# Shaping an antibody to fit an archaeal thioredoxin family protein

The target is a thioredoxin family protein from a Thermoplasmatota archaeon. Its binding site spans a helical patch, an adjoining loop and a stretch of strand, with acidic side chains scattered among nonpolar ones.

Target sequence: MSAEEKPQVSIDFIYSDTCPDCPPARKTVERVTEDMEDVEVNYHKPKDVPDMVTEYGITHVPTIIIDDEVSFVEQVNDKELKDRIEEKL

The binder is an antibody Fv, made of heavy-chain (HC) and light-chain (LC) variable domains.

Starting sequences: VH: QVHLVQSGSELKKPGASVKVSCKASGYGANLQAAKWVRQAPGQGLEWMGWIHALLDKPAYAQGFTGRFVFSLDTSVDTAFLEISSLKTEDTGIYYCATTTSIRLPNGSVRADGLGVWGRGTLVTVSS VL: QSVLTQPPSASGTPGQSVNISCSGSSSNIGSKYVYWYQQLPGTAPKLLIYRNNNRFSGVPDRFSGSKSDTSASLAISGLRSEDEADYYCATYDSSLKLQLFGGGTKLTVL

Here is the predicted structure of the unmutated complex.
């Protein structure tokens, strides 16, 4: 543990195997978070998380949820993702 | 600018069936889910449930697990609500709604919640 | 009888402020985002407040939302006659695994 307790940021990435926007978005998430040890990324298909789909009203993929907030849908770039994660750290 | 266009009002007798349509139209329309809300005369909003193209089956709120059937045809961006064996207490306005309308071009979500609503379909069931 | 409890009515005069409460529990308001909807007479509901305290596009700044513990509040300052409407809080309940609407509050502007 660090000398200060920091909240761990949790990212939930909702995707499907046939989604054309999902591979580039996933690569962005992997690239941005690869050196961020305070960030946990979980990848889900909608069928595996029906309660989450219902709670967040997930209508399109990819959907990126950062600490219980739907933050990006379909598109994401490195700068916007990094900025949003850092707001939560 | 996505809009939800609902079918016109219906007058039915008890025991009949009704099918309400909800079509997404406008630039960038891509209806993948619809949420259904009922409002009986003089009453509040009642969550009925929803349908999503990415889930195996629709989700129905308690009290709507029987005579109410949601379906979705993504090829024409249209959601449907079918009510069978109509009862007089089914009289009300049926709204469809979705969250597909408000995002920044970079994918950032600006708002969520039920941001796009149809105008509602009045279903009147009387003898 | 709604899980989310709102007063059935509220009133004020033009220029006054009014608060509309929404009481819930730890499984809903206490842990989940709260949304507010306005329904003008004879029209569909429209989103007013999302994620507790954010105004939806086009909503005047005299509308504001807040929450504390297991209760939420919609505040309307500088009341105008066009604010006469029904107001609904909404949230998700993790125990019931359901979306919820409050029972609604009819606001009269006298």
């Amino acid at each position: 543990m660090s000398a200060e307790e920091k909240p761990q940021v949790s990212i939930d990435f909702i995707y499907s195997d046939t989604c054309p926007d999902c591979p580039p978005a996933r690569k962005t998430v992997e690239r941005v978070t690869e050196d961020m040890e305070d960030v946990e990324v979980n990848y889900h298909k909608p069928k595996d998380v029906p309660d989450m789909v219902t709670e967040y009203g997930i209508t399109h993929v990819p959907t990126i949820i950062i600490d219980d907030e739907v933050s990006f849908v379909e598109q994401v770039n490195d700068k916007e993702l990094k900025d949003r994660i850092e707001e939560k750290l | 600018q996505v809009h939800l266009v609902q079918s016109g009002s219906e007058l039915k007798k008890p025991g009949a069936s009704v099918k309400v349509s909800c079509k997404a139209s406008g630039y960038g329309a891509n209806l993948q889910a619809a949420k259904w809300v009922r409002q009986a005369p003089g009453q509040g909003l009642e969550w009925m449930g929803w349908i999503h193209a990415l889930l195996d089956k629709p989700a129905y709120a308690q009290g709507f697990t029987g005579r109410f059937v949601f379906s979705l045809d993504t090829s024409v961006d249209t959601a449907f609500l079918e009510i069978s064996s109509l009862k007089t207490e089914d009289t009300g306005i049926y709204y469809c709604a979705t969250t597909t309308s408000i995002r920044l071009p970079n994918g950032s979500v600006r708002a969520d919640g039920l941001g796009v609503w149809g105008r509602g379909t009045l279903v009147t069931v009387s003898s | 009888q709604s899980v989310l409890t709102q007063p059935p009515s509220a009133s004020g005069t033009p220029g006054q402020s009014v608060n509309i409460s929404c009481s819930g529990s730890s499984s809903n308001i206490g842990s989940k985002y709260v949304y507010w909807y306005q329904q003008l007479p004879g029209t569909a509901p429209k989103l007013l407040i999302y994620r507790n305290n954010n105004r939806f596009s086009g909503v005047p700044d005299r509308f504001s939302g807040s929450k504390s513990d297991t209760s939420a509040s919609l505040a309307i300052s500088g009341l105008r006659s066009e604010d006469e409407a029904d107001y609904y809080c909404a949230t998700y309940d993790s125990s019931l695994k359901l979306q919820l609407f409050g029972g609604g509050t009819k606001l009269t502007v006298l």

Numbering is sequential along each chain, and residues without an HC or LC label belong to the target. Each mutant is built on, and compared with, the best design so far, called the working design. All structures and effects here are computational predictions of the interface, not measurements.

## The starting contacts of CDR-H2, CDR-H3 and the light chain

What happens with HC p.Leu54Ile and LC p.Arg51Thr?

Result: The pair is predicted to be damaging. HC Leu54 rests against Pro46 and Val61, while LC Arg51 meets Glu69 and hydrogen bonds to the Val70 backbone. Isoleucine branches earlier than leucine, and threonine lacks arginine's reach and charge. Either could matter, but the mutant cannot be placed reliably on the target.

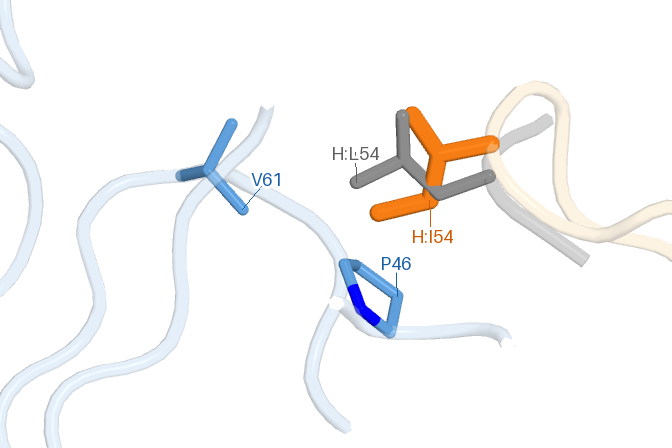
HC p.Leu54Ile beside Pro46 and Val61, with the old side chain gray, the new one orange and target residues blue. Throughout, dashed lines are the polar contacts of just the one model drawn; the text counts only contacts that most of the models share.

How do HC p.Asn106Arg and LC p.Tyr92His fare?

Result: These are predicted to be strongly damaging. HC Asn106 lies against Glu80, and LC Tyr92 covers Thr54 and Glu55. Arginine might seem a natural partner for glutamate, but histidine offers less surface than tyrosine. The mutant's position is too uncertain to tell what either does.

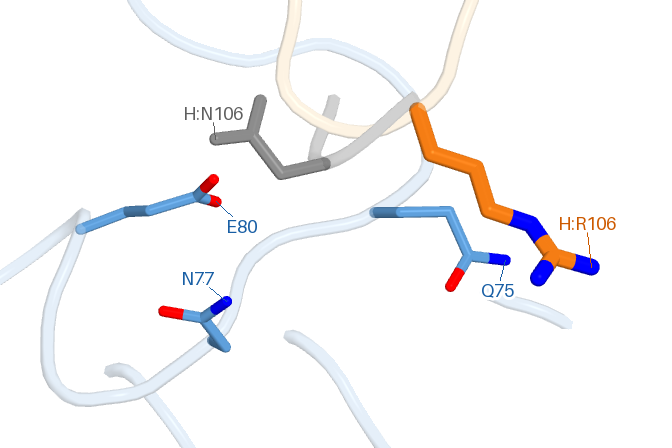
HC p.Asn106Arg near Gln75, Asn77 and Glu80.

What about HC p.Asn30Asp and p.Asp56Tyr, with LC p.Arg51Asn and p.Tyr92Leu?

Result: The set is predicted to be damaging, with no dependable binding geometry. HC Asn30 only grazes His60, but HC Asp56 forms a salt bridge with Lys47 that tyrosine cannot reproduce. The LC mutations also remove the positive charge by Glu69 and the ring over Thr54 and Glu55.

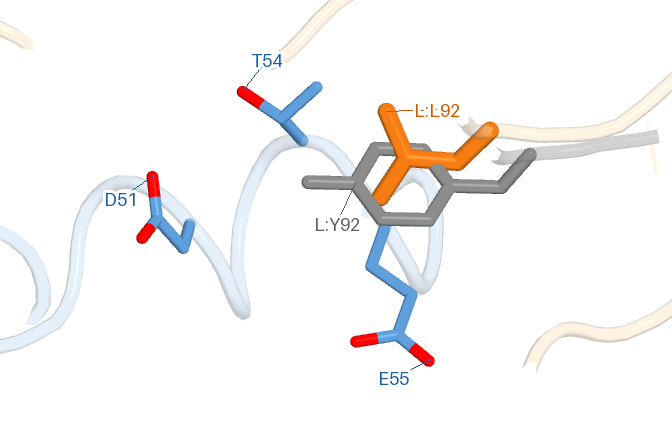
LC p.Tyr92Leu near Asp51, Thr54 and Glu55.

How does CDR-L3 respond to LC p.Tyr92Asn and p.Gln99Glu?

Result: Together they are predicted to be damaging. Asparagine gives up the aromatic surface at LC 92, and glutamate lacks the amide with which LC Gln99 hydrogen bonds to the Thr54 backbone. Nearby Glu55 may also repel the added charge, though the new contacts are unresolved.

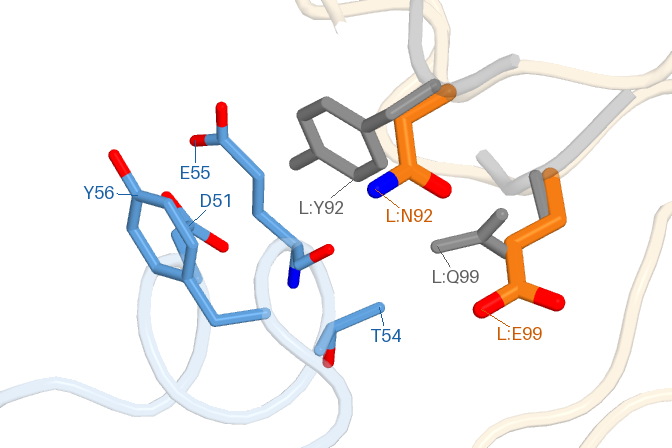
LC p.Tyr92Asn and p.Gln99Glu, overlaid on the working design's pose, near Asp51, Thr54, Glu55 and Tyr56.

What follows from HC p.Gly107Asn and LC p.Arg51Tyr?

Result: This mutant is predicted to be tolerated, with essentially no change. HC 107 trades its backbone hydrogen bond with Val73 for contact with Glu80, and HC Ser108 loses its bond to Arg84. LC Tyr51 still meets Glu69 but drops the bond to Val70, suggesting that arginine is not indispensable here. The starting design stays.

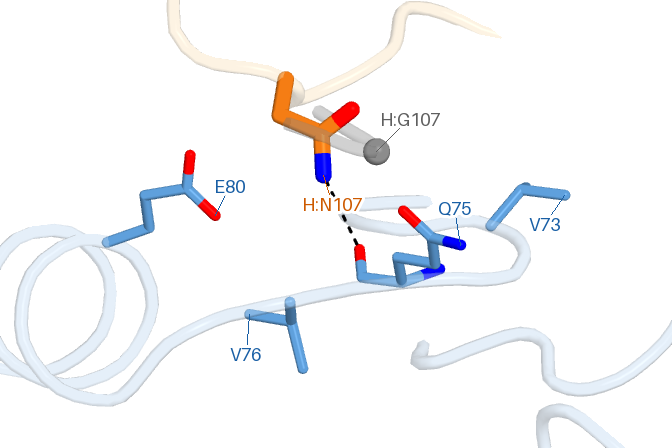
HC p.Gly107Asn near Val73, Gln75, Val76 and Glu80.

## Around Thr54, Glu55 and Gly57

What do HC p.Trp50Met, p.Ser101Ile and p.Gly113Asn do alongside LC p.Tyr92Trp?

Result: The combination is predicted to be advantageous, and all four are carried forward. LC Trp92 keeps tyrosine's contacts with Thr54 and Glu55 and adds a hydrogen bond to Glu55, a suitable partner for its ring NH. HC Met50 retains Thr54 but gives up Val53 and Gly57. HC Ile101 now brushes Thr59 and His60, and HC Asn113 brushes Glu55, where neither position had a lasting contact. The new bond may help, but no mutation is tested alone.

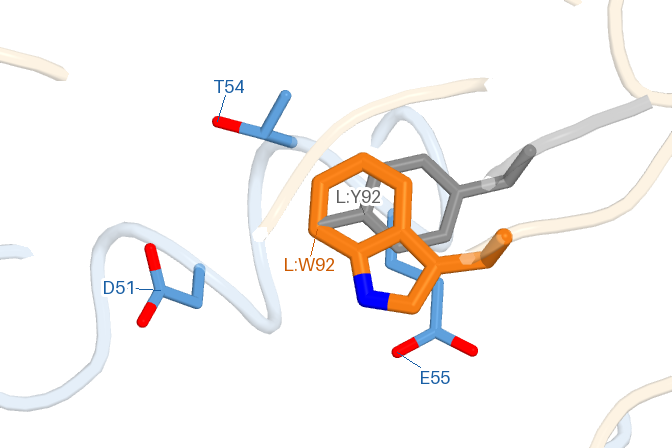
LC p.Tyr92Trp near Asp51, Thr54 and Glu55.

What is the effect of LC p.Leu98Met and p.Gln99Trp?

Result: This pair is predicted to be strongly advantageous and joins the working design. LC Gln99 no longer holds a steady contact in this background, whereas tryptophan lies against Thr54 and Glu55 and hydrogen bonds to the Thr54 backbone. HC Trp47 also gains contact with Thr54. LC 98 stays off the target before and after, so tryptophan is the likelier contributor, though it is not isolated.

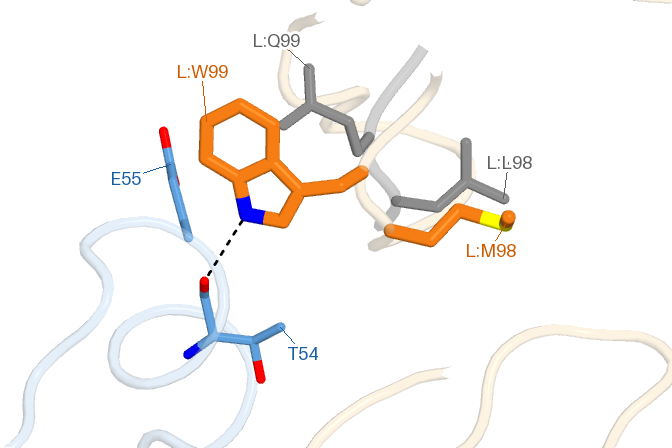
LC p.Gln99Trp and p.Leu98Met, shown with Thr54 and Glu55.

How do HC p.Ile101Asp, p.Ala111Arg and p.Asn113Lys behave with LC p.Tyr33Glu?

Result: The four are predicted to be strongly damaging, leaving no trustworthy pose. HC Ile101, Ala111 and Asn113 sit by Val73, Val70 and Gly57 respectively, uncharged spots that may bury a charge poorly. LC Tyr33 hydrogen bonds to Glu69, which would probably repel a glutamate.

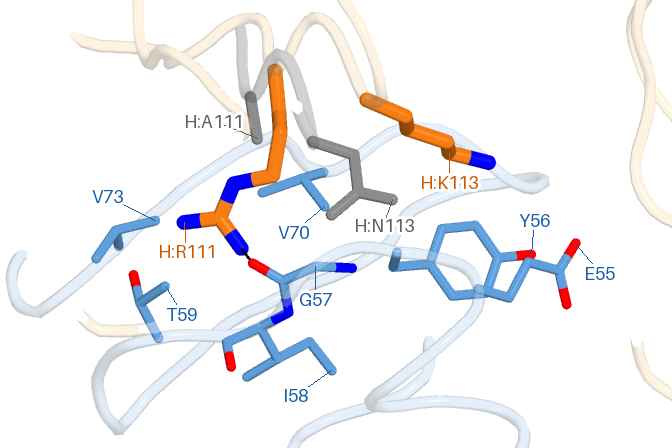
HC p.Ala111Arg and p.Asn113Lys among Glu55, Gly57, Thr59, Val70 and Val73.

What comes of HC p.Thr99Ser with LC p.Trp92Tyr, p.Met98Leu and p.Trp99Gln?

Result: This mutant is predicted to be strongly damaging. LC Tyr92 keeps only its packing on Glu55, losing Asp51, Thr54 and the hydrogen bond, and LC Gln99 replaces none of tryptophan's contacts. LC 98 remains uninvolved. HC Ser99 also loses threonine's hydrogen bond to the Gly57 backbone. Several neighboring anchors go at once, which plausibly explains the size of the drop.

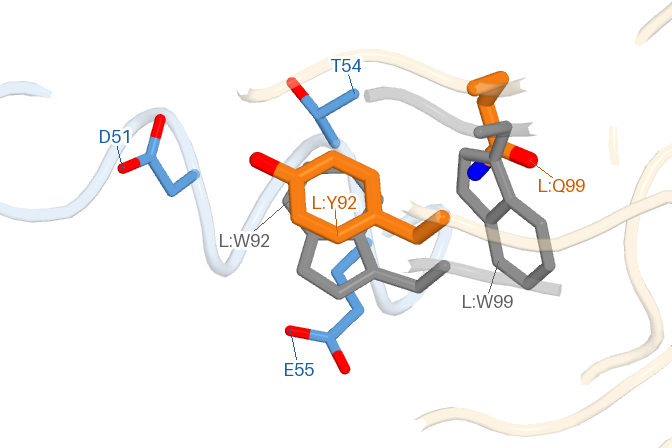
LC p.Trp92Tyr and p.Trp99Gln near Asp51, Thr54 and Glu55.

## The Gly57–Val61 loop and its neighbors

What changes with HC p.His52Tyr and p.Gly107Arg?

Result: The pair is predicted to be tolerated, leaving the design about level, and is not kept. HC His52 contacts Val53 and Thr59 and hydrogen bonds to the Ile58 and Thr59 backbone. Tyrosine spreads onto Thr54 and Gly57 too but loses both bonds, perhaps an even trade. HC Arg107 leans on Glu80, which glycine only skims, without forming a salt bridge.

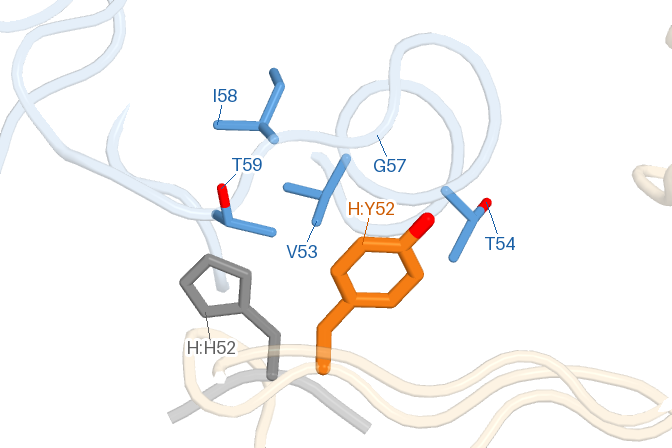
HC p.His52Tyr beside Val53, Thr54, Gly57, Ile58 and Thr59.

And what of HC p.His52Ser with LC p.Phe56His?

Result: These are predicted to be advantageous, and both enter the working design. Serine gives up histidine's hydrogen bonds and only skims Val53 and Ile58, while HC Leu54 gains Ile58 and Thr59, and HC Thr99 settles against Gly57. LC 56 has no stable target contact either way. A smaller residue may let the loop nestle closer, but HC Leu54 makes similar gains beside HC Tyr52, so the contacts explain this only partly.

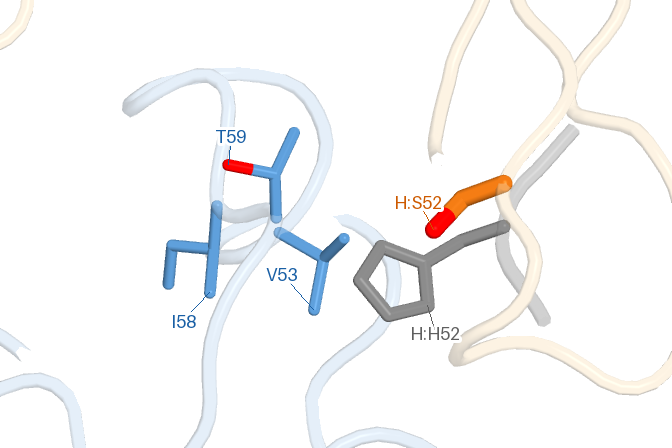
HC p.His52Ser near Val53, Ile58 and Thr59.

Where do HC p.Thr99Ser and LC p.Trp92Tyr lead as a pair?

Result: They are predicted to be damaging. Serine again loses the hydrogen bond to Gly57, perhaps because threonine's methyl group helps orient the hydroxyl. Tyrosine again loses Asp51, Thr54 and the bond to Glu55. The drop is milder than when LC 98 and 99 also revert, consistent with a role for LC Trp99, although the backgrounds differ.

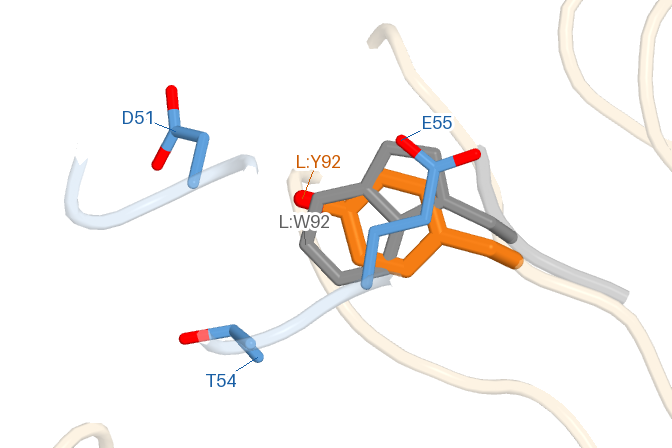
LC p.Trp92Tyr beside Asp51, Thr54 and Glu55.

What results from HC p.Leu55Trp, p.Gly107Arg, p.Ser108Tyr and p.Ala111Gly?

Result: The set is predicted to be strongly damaging. HC Leu55 fits against Pro46, Pro50 and Val53, whereas the bulkier tryptophan only grazes the latter two. HC Gly111 loses alanine's contact with Val70, and HC Thr99 and Ile101 lose Gly57 and Val73. HC Arg107 gains a hydrogen bond to Gln75, and HC Tyr108 adds Arg84 to its Phe72 contact, but these peripheral gains apparently cannot compensate.

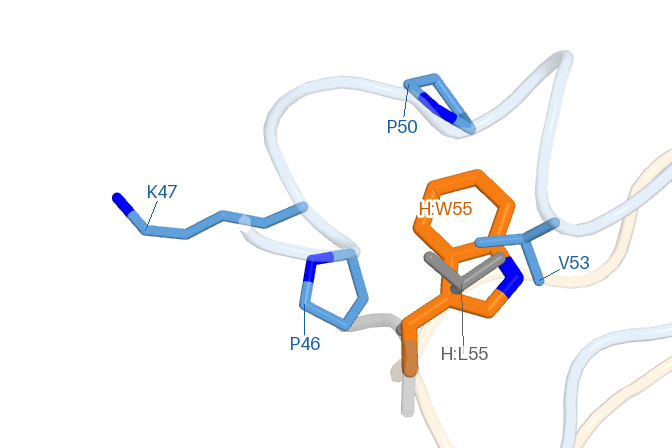
HC p.Leu55Trp near Pro46, Lys47, Pro50 and Val53.

How does the interface take HC p.Leu54Met and p.Ile101Asp?

Result: This pair is predicted to be strongly damaging. Methionine keeps leucine's contacts with Pro46, Thr59 and Val61, exchanging Ile58 for His60. Aspartate loses isoleucine's snug contact with Val73, and HC Thr99 and Asn113 no longer pack against Gly57. A charge beside valine is the likelier problem, though neither mutation is tested separately.

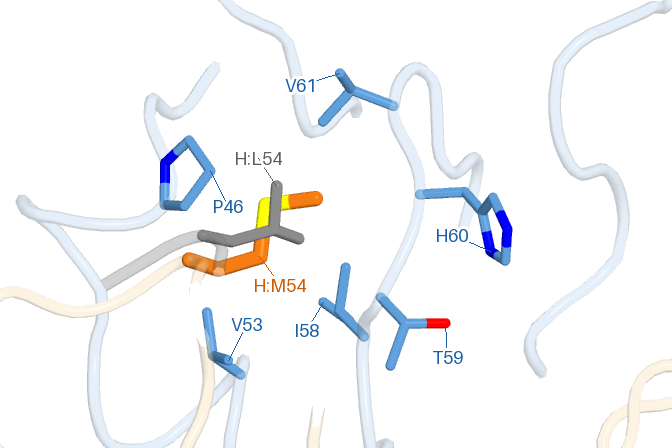
HC p.Leu54Met among Pro46, Ile58, Thr59, His60 and Val61.

What do HC p.Leu54Ile and p.Gly107Ile do together?

Result: The two are predicted to be damaging. HC Ile54 gains Val53 but loses Val61, and HC Ile107 presses on Glu80. Meanwhile, the hydrogen bonds from HC Thr99 to Gly57 and from HC Val109 to Ser71 disappear. Branching close to the backbone may shift both CDR loops.

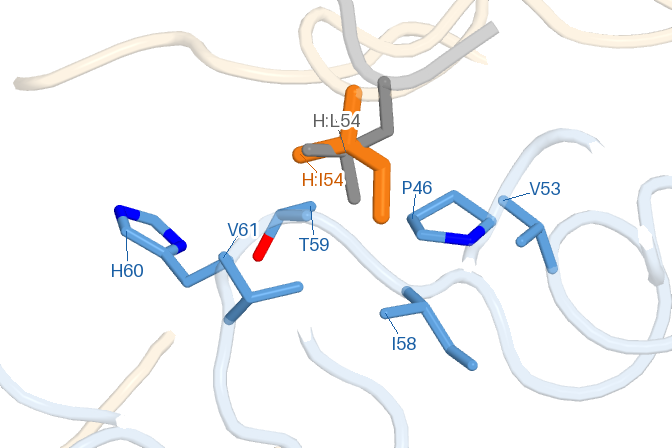
HC p.Leu54Ile among Pro46, Val53, Ile58, Thr59 and Val61.

## What this target wants from a binder

The best design overall carries HC p.Trp50Met, p.His52Ser, p.Ser101Ile and p.Gly113Asn, with LC p.Phe56His, p.Tyr92Trp, p.Leu98Met and p.Gln99Trp. It is predicted to be strongly advantageous over the start, with a confidently modelled interface.

Final sequences: VH: QVHLVQSGSELKKPGASVKVSCKASGYGANLQAAKWVRQAPGQGLEWMGMISALLDKPAYAQGFTGRFVFSLDTSVDTAFLEISSLKTEDTGIYYCATTTIIRLPNGSVRADNLGVWGRGTLVTVSS VL: QSVLTQPPSASGTPGQSVNISCSGSSSNIGSKYVYWYQQLPGTAPKLLIYRNNNRHSGVPDRFSGSKSDTSASLAISGLRSEDEADYYCATWDSSLKMWLFGGGTKLTVL

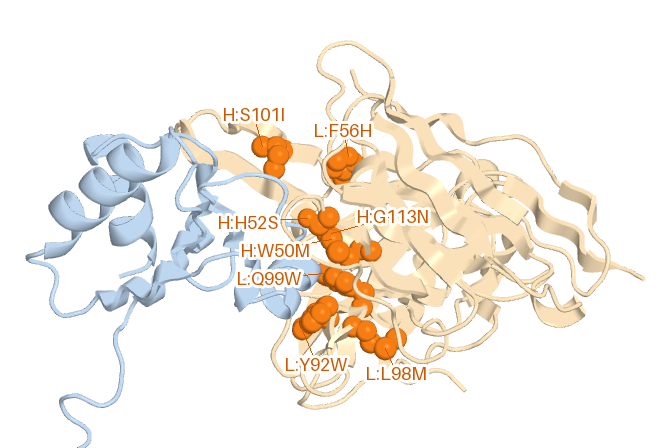
The final complex, with the target pale blue, the binder pale orange and side chains that differ from the start as orange spheres.

The predictions favor large rings that can donate hydrogen bonds over Thr54 and Glu55, supplied by tryptophans at LC 92 and 99. They favor leucines at HC 54 and 55 against the nonpolar patch around Pro46, a small residue at HC 52, and threonine at HC 99 to bond with the Gly57 backbone. Along Val70–Val73, they favor nonpolar HC Ile101, Val109 and Ala111, with HC Val109 pairing backbone to backbone with Ser71.

The modelled interface also keeps three salt bridges: HC Asp56 with Lys47, LC Lys32 with Glu55, and LC Lys97 with Asp51. LC Tyr33 supplies a hydrogen bond to Glu69.

Because mutations come in groups, the cautions are inferences. The predictions argue against smaller residues at LC 92 and 99, extra bulk at HC 55, charges buried under CDR-H3, and acidic side chains facing Glu55 or Glu69. No mutant that reaches for Glu80 from the tip of CDR-H3 shows a predicted gain.